# Tuning a minibinder against a Flavobacteriales HMA domain-containing protein

The target is an HMA domain-containing protein from a Flavobacteriales bacterium.

Target sequence: MKKNIIFLLISVSAALSSYAQKNNHTVFKELKAGTSARVTVDVAKYDATTILNLENELNAYFQKMSSEVVSSNRANELAVATTKKNITISYNDEIPVQDLISTFKKHGVSCRPKK

Starting binder sequence: SRMIKARIRELAREILRILYAIGIGNPNVRRLIIKTEIYLDKADRLDPDIDIEDLEDIFEQLEIVLRQAEALANQ

The predicted pose of the binder on its target:
Amino acid sequence: MKKNIIFLLISVSAALSSYAQKNNHTVFKELKAGTSARVTVDVAKYDATTILNLENELNAYFQKMSSEVVSSNRANELAVATTKKNITISYNDEIPVQDLISTFKKHGVSCRPKK
Amino acid sequence: SRMIKARIRELAREILRILYAIGIGNPNVRRLIIKTEIYLDKADRLDPDIDIEDLEDIFEQLEIVLRQAEALANQ
Repeated sequence: MKKNIIFLLISVSAALSSYAQKNNHTVFKELKAGTSARVTVDVAKYDATTILNLENELNAYFQKMSSEVVSSNRANELAVATTKKNITISYNDEIPVQDLISTFKKHGVSCRPKK
Repeated sequence: SRMIKARIRELAREILRILYAIGIGNPNVRRLIIKTEIYLDKADRLDPDIDIEDLEDIFEQLEIVLRQAEALANQ
């Protein structure tokens, strides 16, 4: 019984460390309270339809977050702007970064930082 | 006499005039203001002698934003 509890605690700690490490591999960063950021992702290699669908889902997501989650005076910190070559996302600390990461993954668009 | 960057600035100014007339209390207005400002910043960083296609792309995107701003004004 004691031995199994120790193994469980070790396993949970390793899983949490792995999860946190994966989140650090994208352009999206956890923000300090009250701050915002703009990030730009190169999308020149993707089909225009793929990027349009990604943009549409991000716009819908930000519209929902503006009405349900983000403080009403901070909705002006949320925006998506696309060109054929890049997509720029403006967001703030009230946006869960994992939601942005998951949306990019859903559409097959990399949001890793350039080396 | 009119350069693509000047046309972009004129279009963005028209968009912003419409959006501020609707009122910044509307979250959709606020999102379009920020989107317009992002496109202006992108265009400002480009050189029309080597980036003309990128500037034309930005102009097309701003025309879409204009139509969206006009749709909000007619609600």

All structures and binding outcomes here come from computation, and none has been measured.

## 1. Position 34

The first mutant puts glutamate in place of Ile34, which sits on binder helix 2 against target Asn76 and Ala79. The substitution is predicted to destabilize the complex, so the starting design remains the baseline.

Glu34 keeps those neighbors and adds a salt bridge to target Arg38 and a hydrogen bond to target Ser90, while binder Arg30 reaches target Ala75. These gains do not explain the result. Possibly, stripping water from the carboxylate costs more than the new bonds repay.

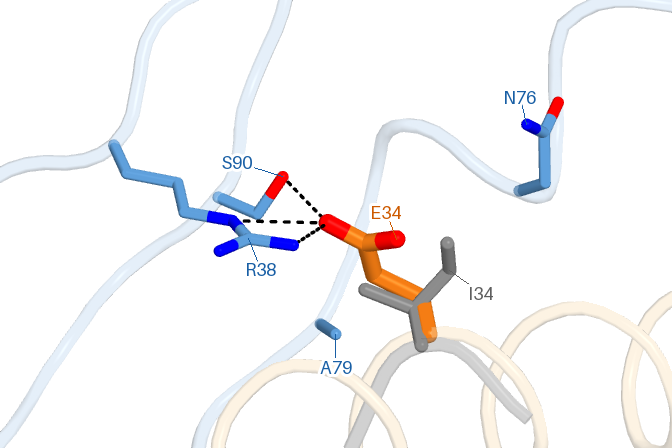
Glutamate (orange) in place of binder Ile34 (gray), with target Arg38, Asn76, Ala79 and Ser90 in blue. Dashes in these pictures mark polar contacts in a single prediction; the text counts only contacts that most of the models share.

## 2. Positions 28, 42 and 54

Helix 2 takes histidine in place of Asn28 and asparagine in place of Lys42, and helix 3 takes phenylalanine in place of Asp54. Asn28 grazes target Gln63, Lys42 hydrogen-bonds to target Asn86 and Thr88, and Asp54 forms a salt bridge with target Lys85.

The combination is predicted to destabilize the complex severely, and no reliable binding mode emerges. Losing the lysine's reach or the aspartate's charge could be responsible.

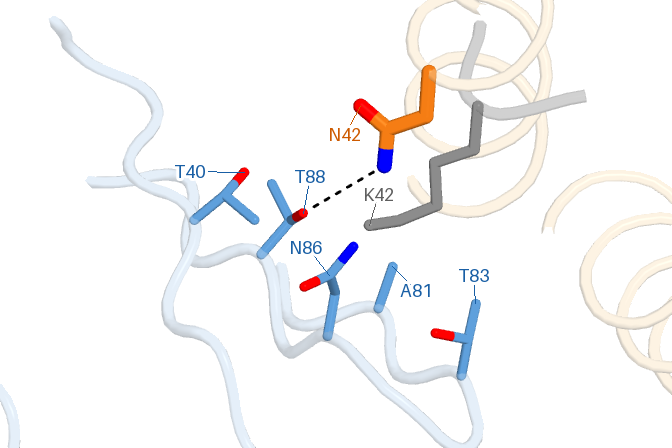
Asparagine in place of binder Lys42, near target Asn86 and Thr88.

## 3. Positions 30, 34 and 39

Here helix 2 has alanine in place of Arg30, methionine in place of Ile34 and tryptophan in place of Tyr39. Arg30 hydrogen-bonds to the target backbone at Ser72 and touches target Asn76, and Ile34 meets target Asn76 and Ala79. Tyr39 lies on the target strand at Ala81 and Thr82, hydrogen-bonding to the latter's backbone.

A large destabilization is predicted. The binder's placement becomes uncertain, so the cause cannot be traced to any one substitution.

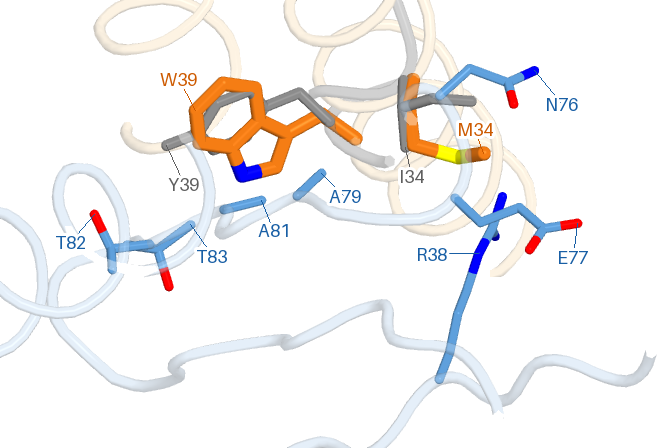
Methionine in place of binder Ile34 and tryptophan in place of Tyr39, with target Asn76, Ala79, Ala81 and Thr82.

## 4. Positions 31 and 34

Glutamate in place of Ile34 returns beside target Asn76 and Ala79, now with methionine in place of Arg31. That helix 2 arginine touches target Gln63 and hydrogen-bonds to target Ser66. The pair is predicted to stabilize the complex and becomes the baseline.

Met31 nestles against target Phe62, Gln63 and Leu78, while Glu34 and Arg30 make the contacts seen in mutant 1. Only methionine separates the two mutants, so it earns the credit in this background. Its flexible, nonpolar chain probably suits the phenylalanine and leucine patch better than a charged arginine does.

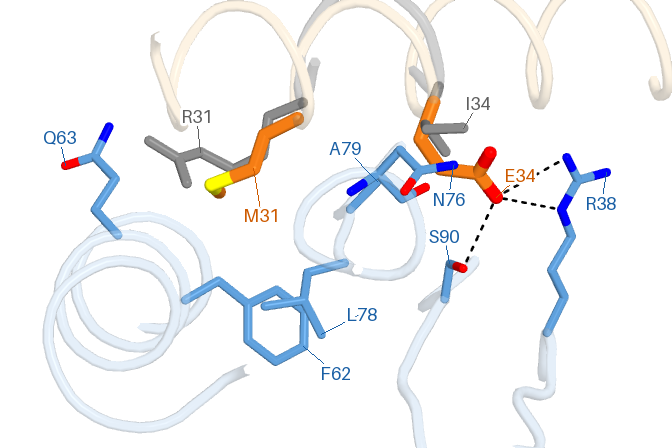
Methionine in place of binder Arg31 and glutamate in place of Ile34, with target Arg38, Phe62, Leu78 and Ser90.

## 5. Positions 39 and 41

This mutant has glutamine in place of Tyr39 and leucine in place of Asp41, both on helix 2. The tyrosine covers target Ala81 and Thr82, while the aspartate only brushes target Arg38.

The complex is predicted to be far less stable, with no dependable arrangement of the partners. Plausible costs are the missing aromatic ring and the loss of negative charge near the arginine.

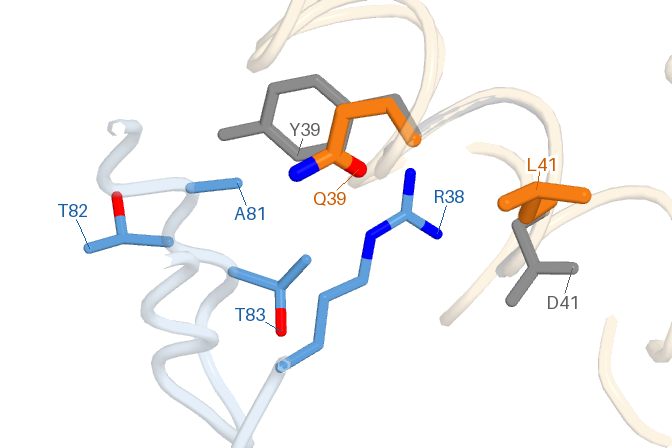
Glutamine in place of binder Tyr39 and leucine in place of Asp41, overlaid on the baseline pose with target Arg38, Ala81 and Thr82.

## 6. Position 54

The only substitution is asparagine in place of Asp54, the helix 3 salt-bridge partner of target loop residue Lys85. It is predicted to destabilize the complex strongly.

Asn54 still touches the lysine, but the salt bridge disappears, and binder Met31 loses contact with target Leu78. Because asparagine is nearly the same shape as aspartate, charge is the likely difference.

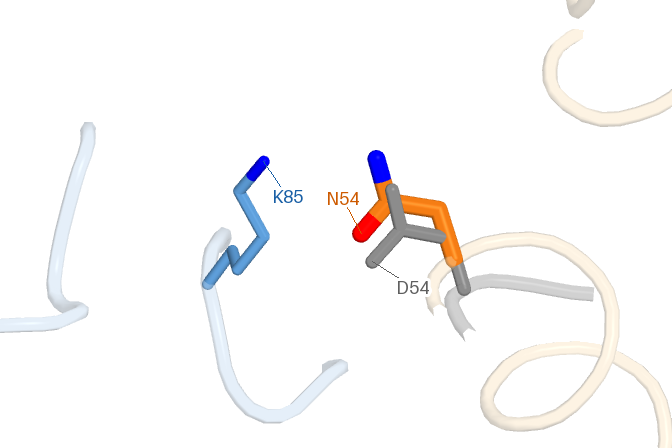
Asparagine in place of binder Asp54, beside target Lys85.

## 7. Positions 31 and 41

Leucine in place of Met31 accompanies leucine in place of Asp41. The methionine rests on target Phe62, Gln63 and Leu78, and the aspartate lies at the edge of target Arg38.

Together they are predicted to destabilize the complex greatly, leaving no trustworthy contacts. Branched leucine may fit the patch poorly, but the position 41 substitution, shared with mutant 5, could equally be the cause.

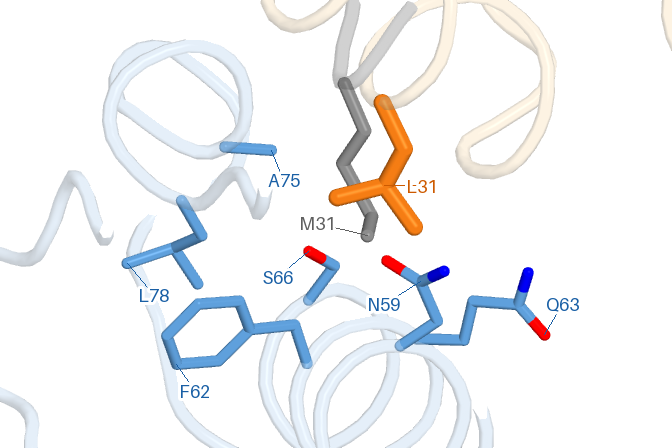
Leucine in place of binder Met31, with target Phe62, Gln63 and Leu78.

## 8. Position 27

Helix 2 receives alanine in place of Pro27, which makes only glancing contact with target Ser66 and Ala75. Predicted stability is essentially unchanged, and the baseline keeps its proline. Alanine skims the same residues, suggesting that the ring contributes little here.

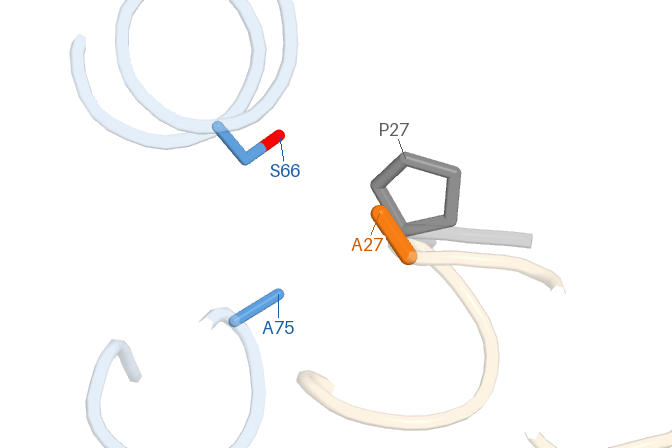
Alanine in place of binder Pro27, near target Ser66 and Ala75.

## 9. Positions 27, 31 and 39

The substitutions are serine in place of Pro27, tryptophan in place of Met31 and histidine in place of Tyr39. On the target, the proline skims Ser66 and Ala75, the methionine occupies the Phe62 patch, and the tyrosine covers Ala81 and Thr82.

The prediction is a much less stable complex of uncertain geometry. Tryptophan may be too bulky, or histidine too short to reproduce the tyrosine's hydrogen bond.

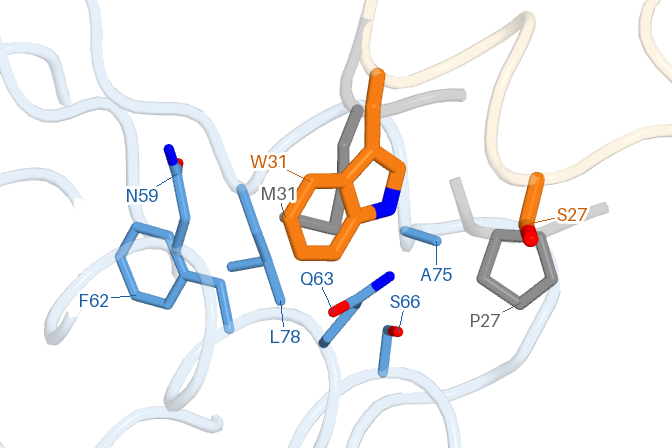
Tryptophan in place of binder Met31 and serine in place of Pro27, with target Phe62, Ser66, Ala75 and Leu78.

## 10. Positions 35, 54 and 61

This mutant combines methionine in place of Lys35, asparagine in place of Asp54 and methionine in place of Gln61. Lys35, on helix 2, forms a salt bridge with target Glu55 and lies along target Val80 and Ala81. On helix 3, Asp54 pairs with target Lys85 and Gln61 grazes target Thr82.

The set is predicted to destabilize the complex sharply, without a settled binding mode. Asn54 is already costly alone, and removing the charge at position 35 may add to that.

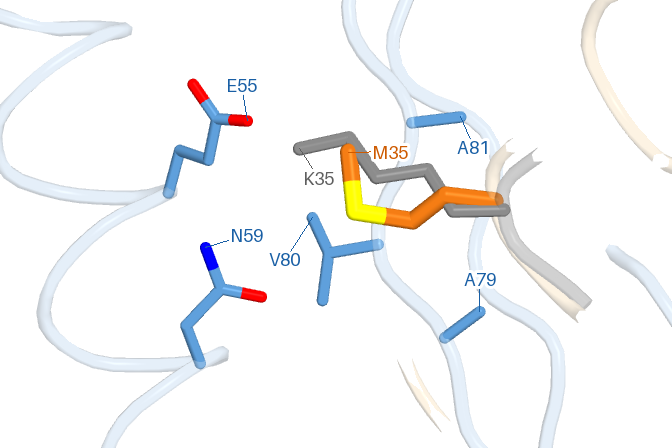
Methionine in place of binder Lys35, overlaid on the baseline pose with target Glu55, Val80 and Ala81.

## 11. Positions 35 and 42

Next come glutamate in place of Lys35 and glutamate in place of Lys42. The first lysine pairs with target Glu55, and the second hydrogen-bonds to target Asn86 and Thr88.

Predicted stability falls steeply, and the binder cannot be placed reliably. Repulsion between binder Glu35 and target Glu55 is a reasonable guess, though neither charge reversal is tested alone.

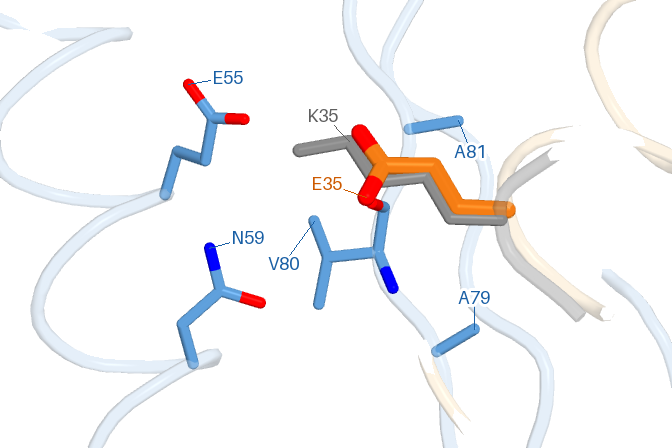
Glutamate in place of binder Lys35, with target Glu55, Val80 and Ala81.

## 12. Position 38

Helix 2 gets methionine in place of Ile38, which presses against the target's strands at Arg38, Ala81 and Thr88. This alone is predicted to destabilize the complex severely.

There is no credible bound structure to inspect. Both side chains are hydrophobic, so the site probably depends on isoleucine's compact, branched shape.

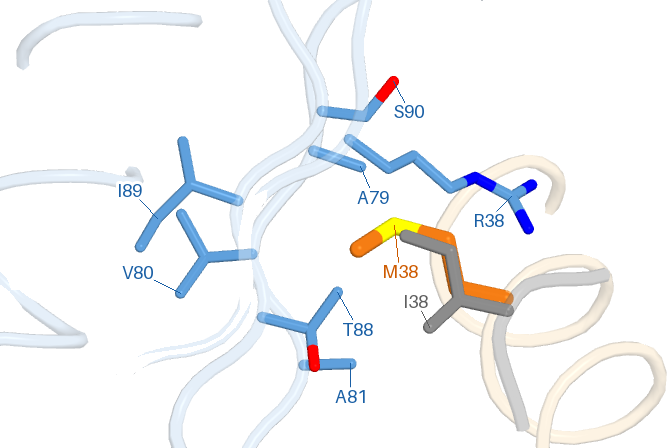
Methionine in place of binder Ile38, among target Arg38, Ala81 and Thr88.

## 13. Positions 41, 54 and 61

This mutant carries threonine in place of Asp41, leucine in place of Asp54 and proline in place of Gln61. Asp54 pairs with target Lys85, while Asp41 and Gln61 lightly touch target Arg38 and Thr82, respectively.

A major destabilization is predicted, with the interface unresolved. Leucine cannot form the salt bridge, and proline may disrupt helix 3.

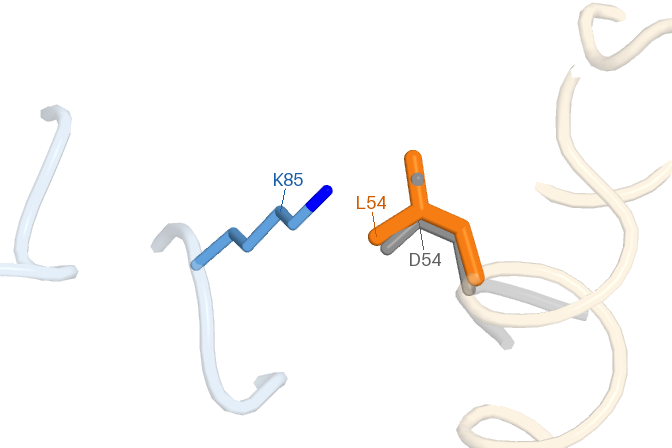
Leucine in place of binder Asp54, overlaid on the baseline pose beside target Lys85.

## 14. Position 28

The substitution is tyrosine in place of Asn28, a helix 2 residue that just reaches target Gln63. The complex is predicted to be about as stable as before, so the baseline stays. Tyrosine makes fuller contact with that glutamine, but covering more of a polar side chain apparently gains little.

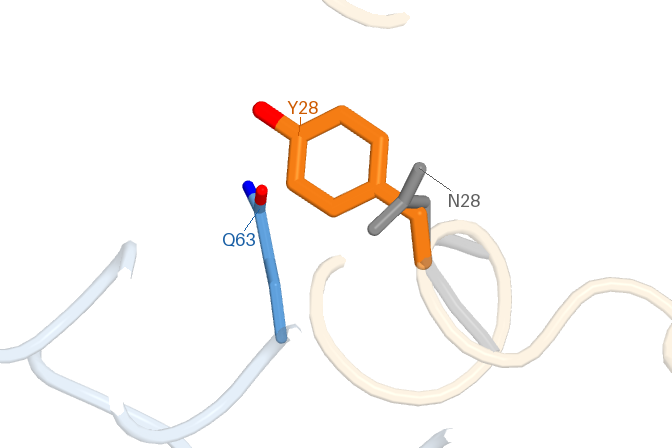
Tyrosine in place of binder Asn28, beside target Gln63.

## 15. Positions 39 and 54

Leucine in place of Tyr39 is paired with glutamate in place of Asp54. The tyrosine engages target Ala81 and Thr82, and the aspartate engages target Lys85.

These are predicted to destabilize the complex heavily, and no clear docking results. Leucine lacks the hydrogen-bonding hydroxyl, while glutamate holds its charge farther out. Either could matter.

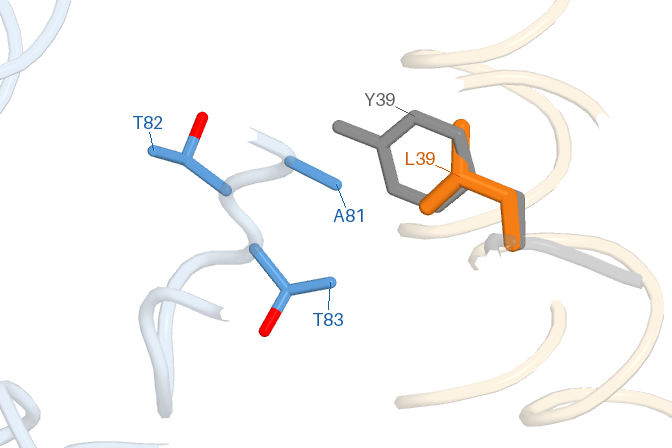
Leucine in place of binder Tyr39, overlaid on the baseline pose with target Ala81, Thr82 and Thr83.

## 16. Positions 30, 37 and 39

Helix 2 now has serine in place of Arg30, methionine in place of Glu37 and lysine in place of Tyr39. Arg30 contacts target Ser72, Ala75 and Asn76, Glu37 brushes target Arg38, and Tyr39 lies over target Ala81 and Thr82.

The predicted complex is greatly destabilized and too uncertain to reveal contacts. Suspicion again falls on losing the tyrosine, but its effect is not isolated.

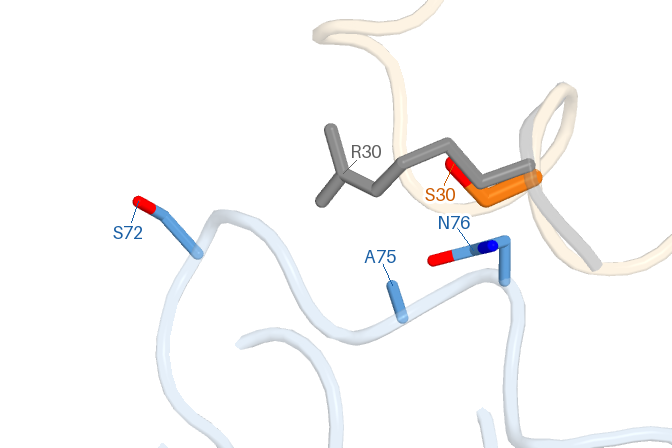
Serine in place of binder Arg30, overlaid on the baseline pose with target Ser72, Ala75 and Asn76.

## 17. Positions 39 and 42

This mutant has alanine in place of Tyr39 and arginine in place of Lys42. The tyrosine hydrogen-bonds to the target backbone at Thr82, and the lysine to target Asn86 and Thr88.

The pair is predicted to destabilize the complex by a wide margin, leaving the binder's position in doubt. Alanine presumably gives up the ring's packing, and arginine's share is unknown.

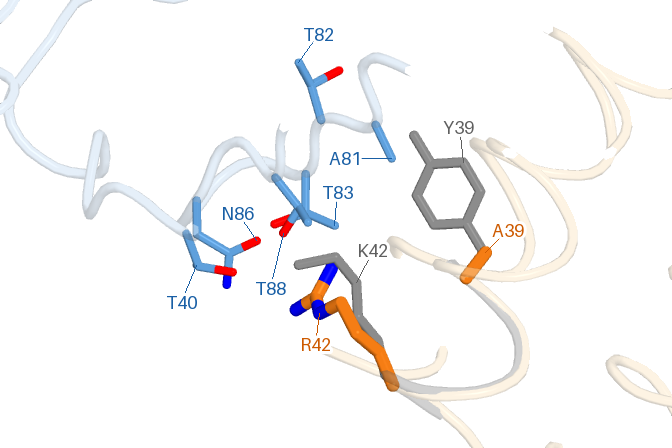
Arginine in place of binder Lys42 and alanine in place of Tyr39, overlaid on the baseline pose with target Ala81, Thr82, Asn86 and Thr88.

## 18. Position 37

Helix 2 takes asparagine in place of Glu37, which has only marginal contact with target Arg38. The substitution is predicted to stabilize the complex and joins the baseline.

Asn37 is just as peripheral. Binder Arg30, however, trades its hydrogen bond to the target's Ser72 backbone for bonds to target Asn76 and the Asn73 backbone. The benefit may be indirect, since the contacts at position 37 do not explain it.

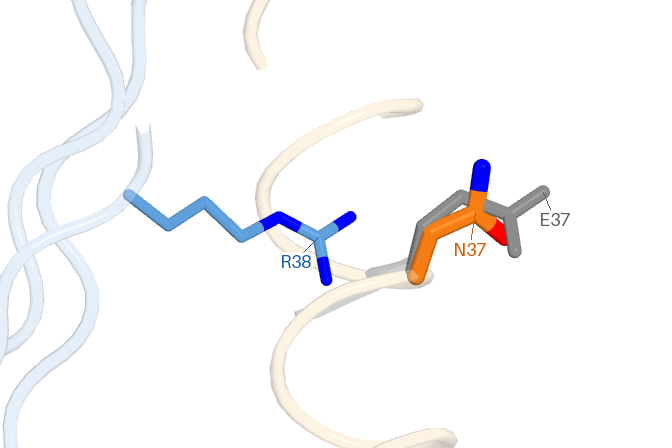
Asparagine in place of binder Glu37, near target Arg38.

## 19. Positions 8, 30 and 45

The substitutions are threonine in place of Ile8 on helix 1, with alanine in place of Arg30 and alanine in place of Arg45 on helix 2. Only Arg30 steadily contacts the target, at Asn73, Ala75 and Asn76. This mutant is predicted to stabilize the complex and becomes the baseline.

Ala30 still touches target Ala75 and Asn76, without the arginine's hydrogen bonds, and Thr8 and Ala45 stay off the interface. Binder Met31 gains contact with target Ser66, while Lys42 loses its hydrogen bond to target Asn86. A small, helix-favoring alanine may seat the helix better, but the credit cannot be divided among the substitutions.

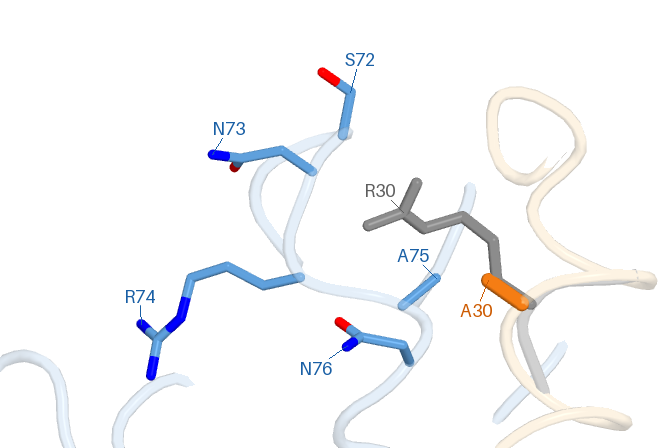
Alanine in place of binder Arg30, with target Asn73, Ala75 and Asn76.

## What the predictions favor for this target

Mutant 19 is the best design overall, with a confidently modelled interface and a complex predicted to be far more stable than the starting one. It carries Thr8, Ala30, Met31, Glu34, Asn37 and Ala45.

Final binder sequence: SRMIKARTRELAREILRILYAIGIGNPNVAMLIEKTNIYLDKADALDPDIDIEDLEDIFEQLEIVLRQAEALANQ

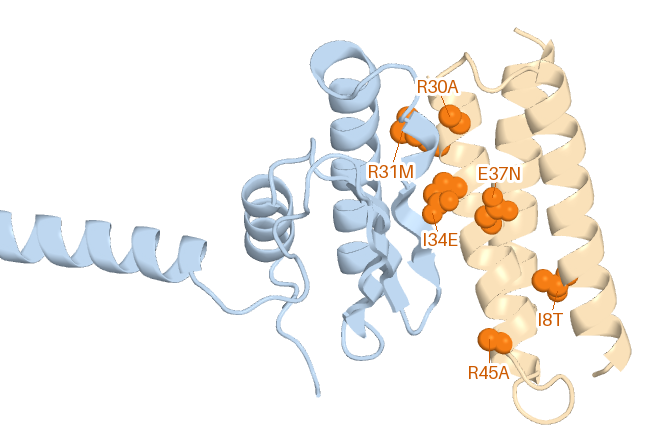
The final complex, with the target in pale blue, the binder in pale orange and side chains that differ from the start as orange spheres.

Binder helix 2 carries most of the interface. The predictions favor a flexible nonpolar methionine at position 31 against target Phe62 and Leu78, and a branched isoleucine at 38 against the target's strands. They also favor keeping Tyr39 over target Ala81 and Thr82: every mutant replacing it fares much worse, although each has other substitutions too.

Charged residues surround this packing. The clearest case is binder Asp54 on helix 3 opposite target Lys85, where even a neutral look-alike is costly. The best design also keeps Lys35 against target Glu55, Lys42 against target Thr88, and Asp41, which now forms a salt bridge with target Arg38. None of these is varied alone. Binder Asp57, hydrogen-bonded to the target's Lys84 backbone, is untested.

At the edges, neutral asparagine is favored over glutamate at binder position 37, alanine suffices at 30 in the final background, and positions 27 and 28 each tolerate the single substitution tried.

The predictions argue against disturbing the charge pairs or assuming that hydrophobic side chains are interchangeable. They also warn against judging a substitution by its added contacts: binder Glu34 gains a salt bridge and a hydrogen bond, yet is predicted to destabilize the complex alone and is carried forward only alongside Met31.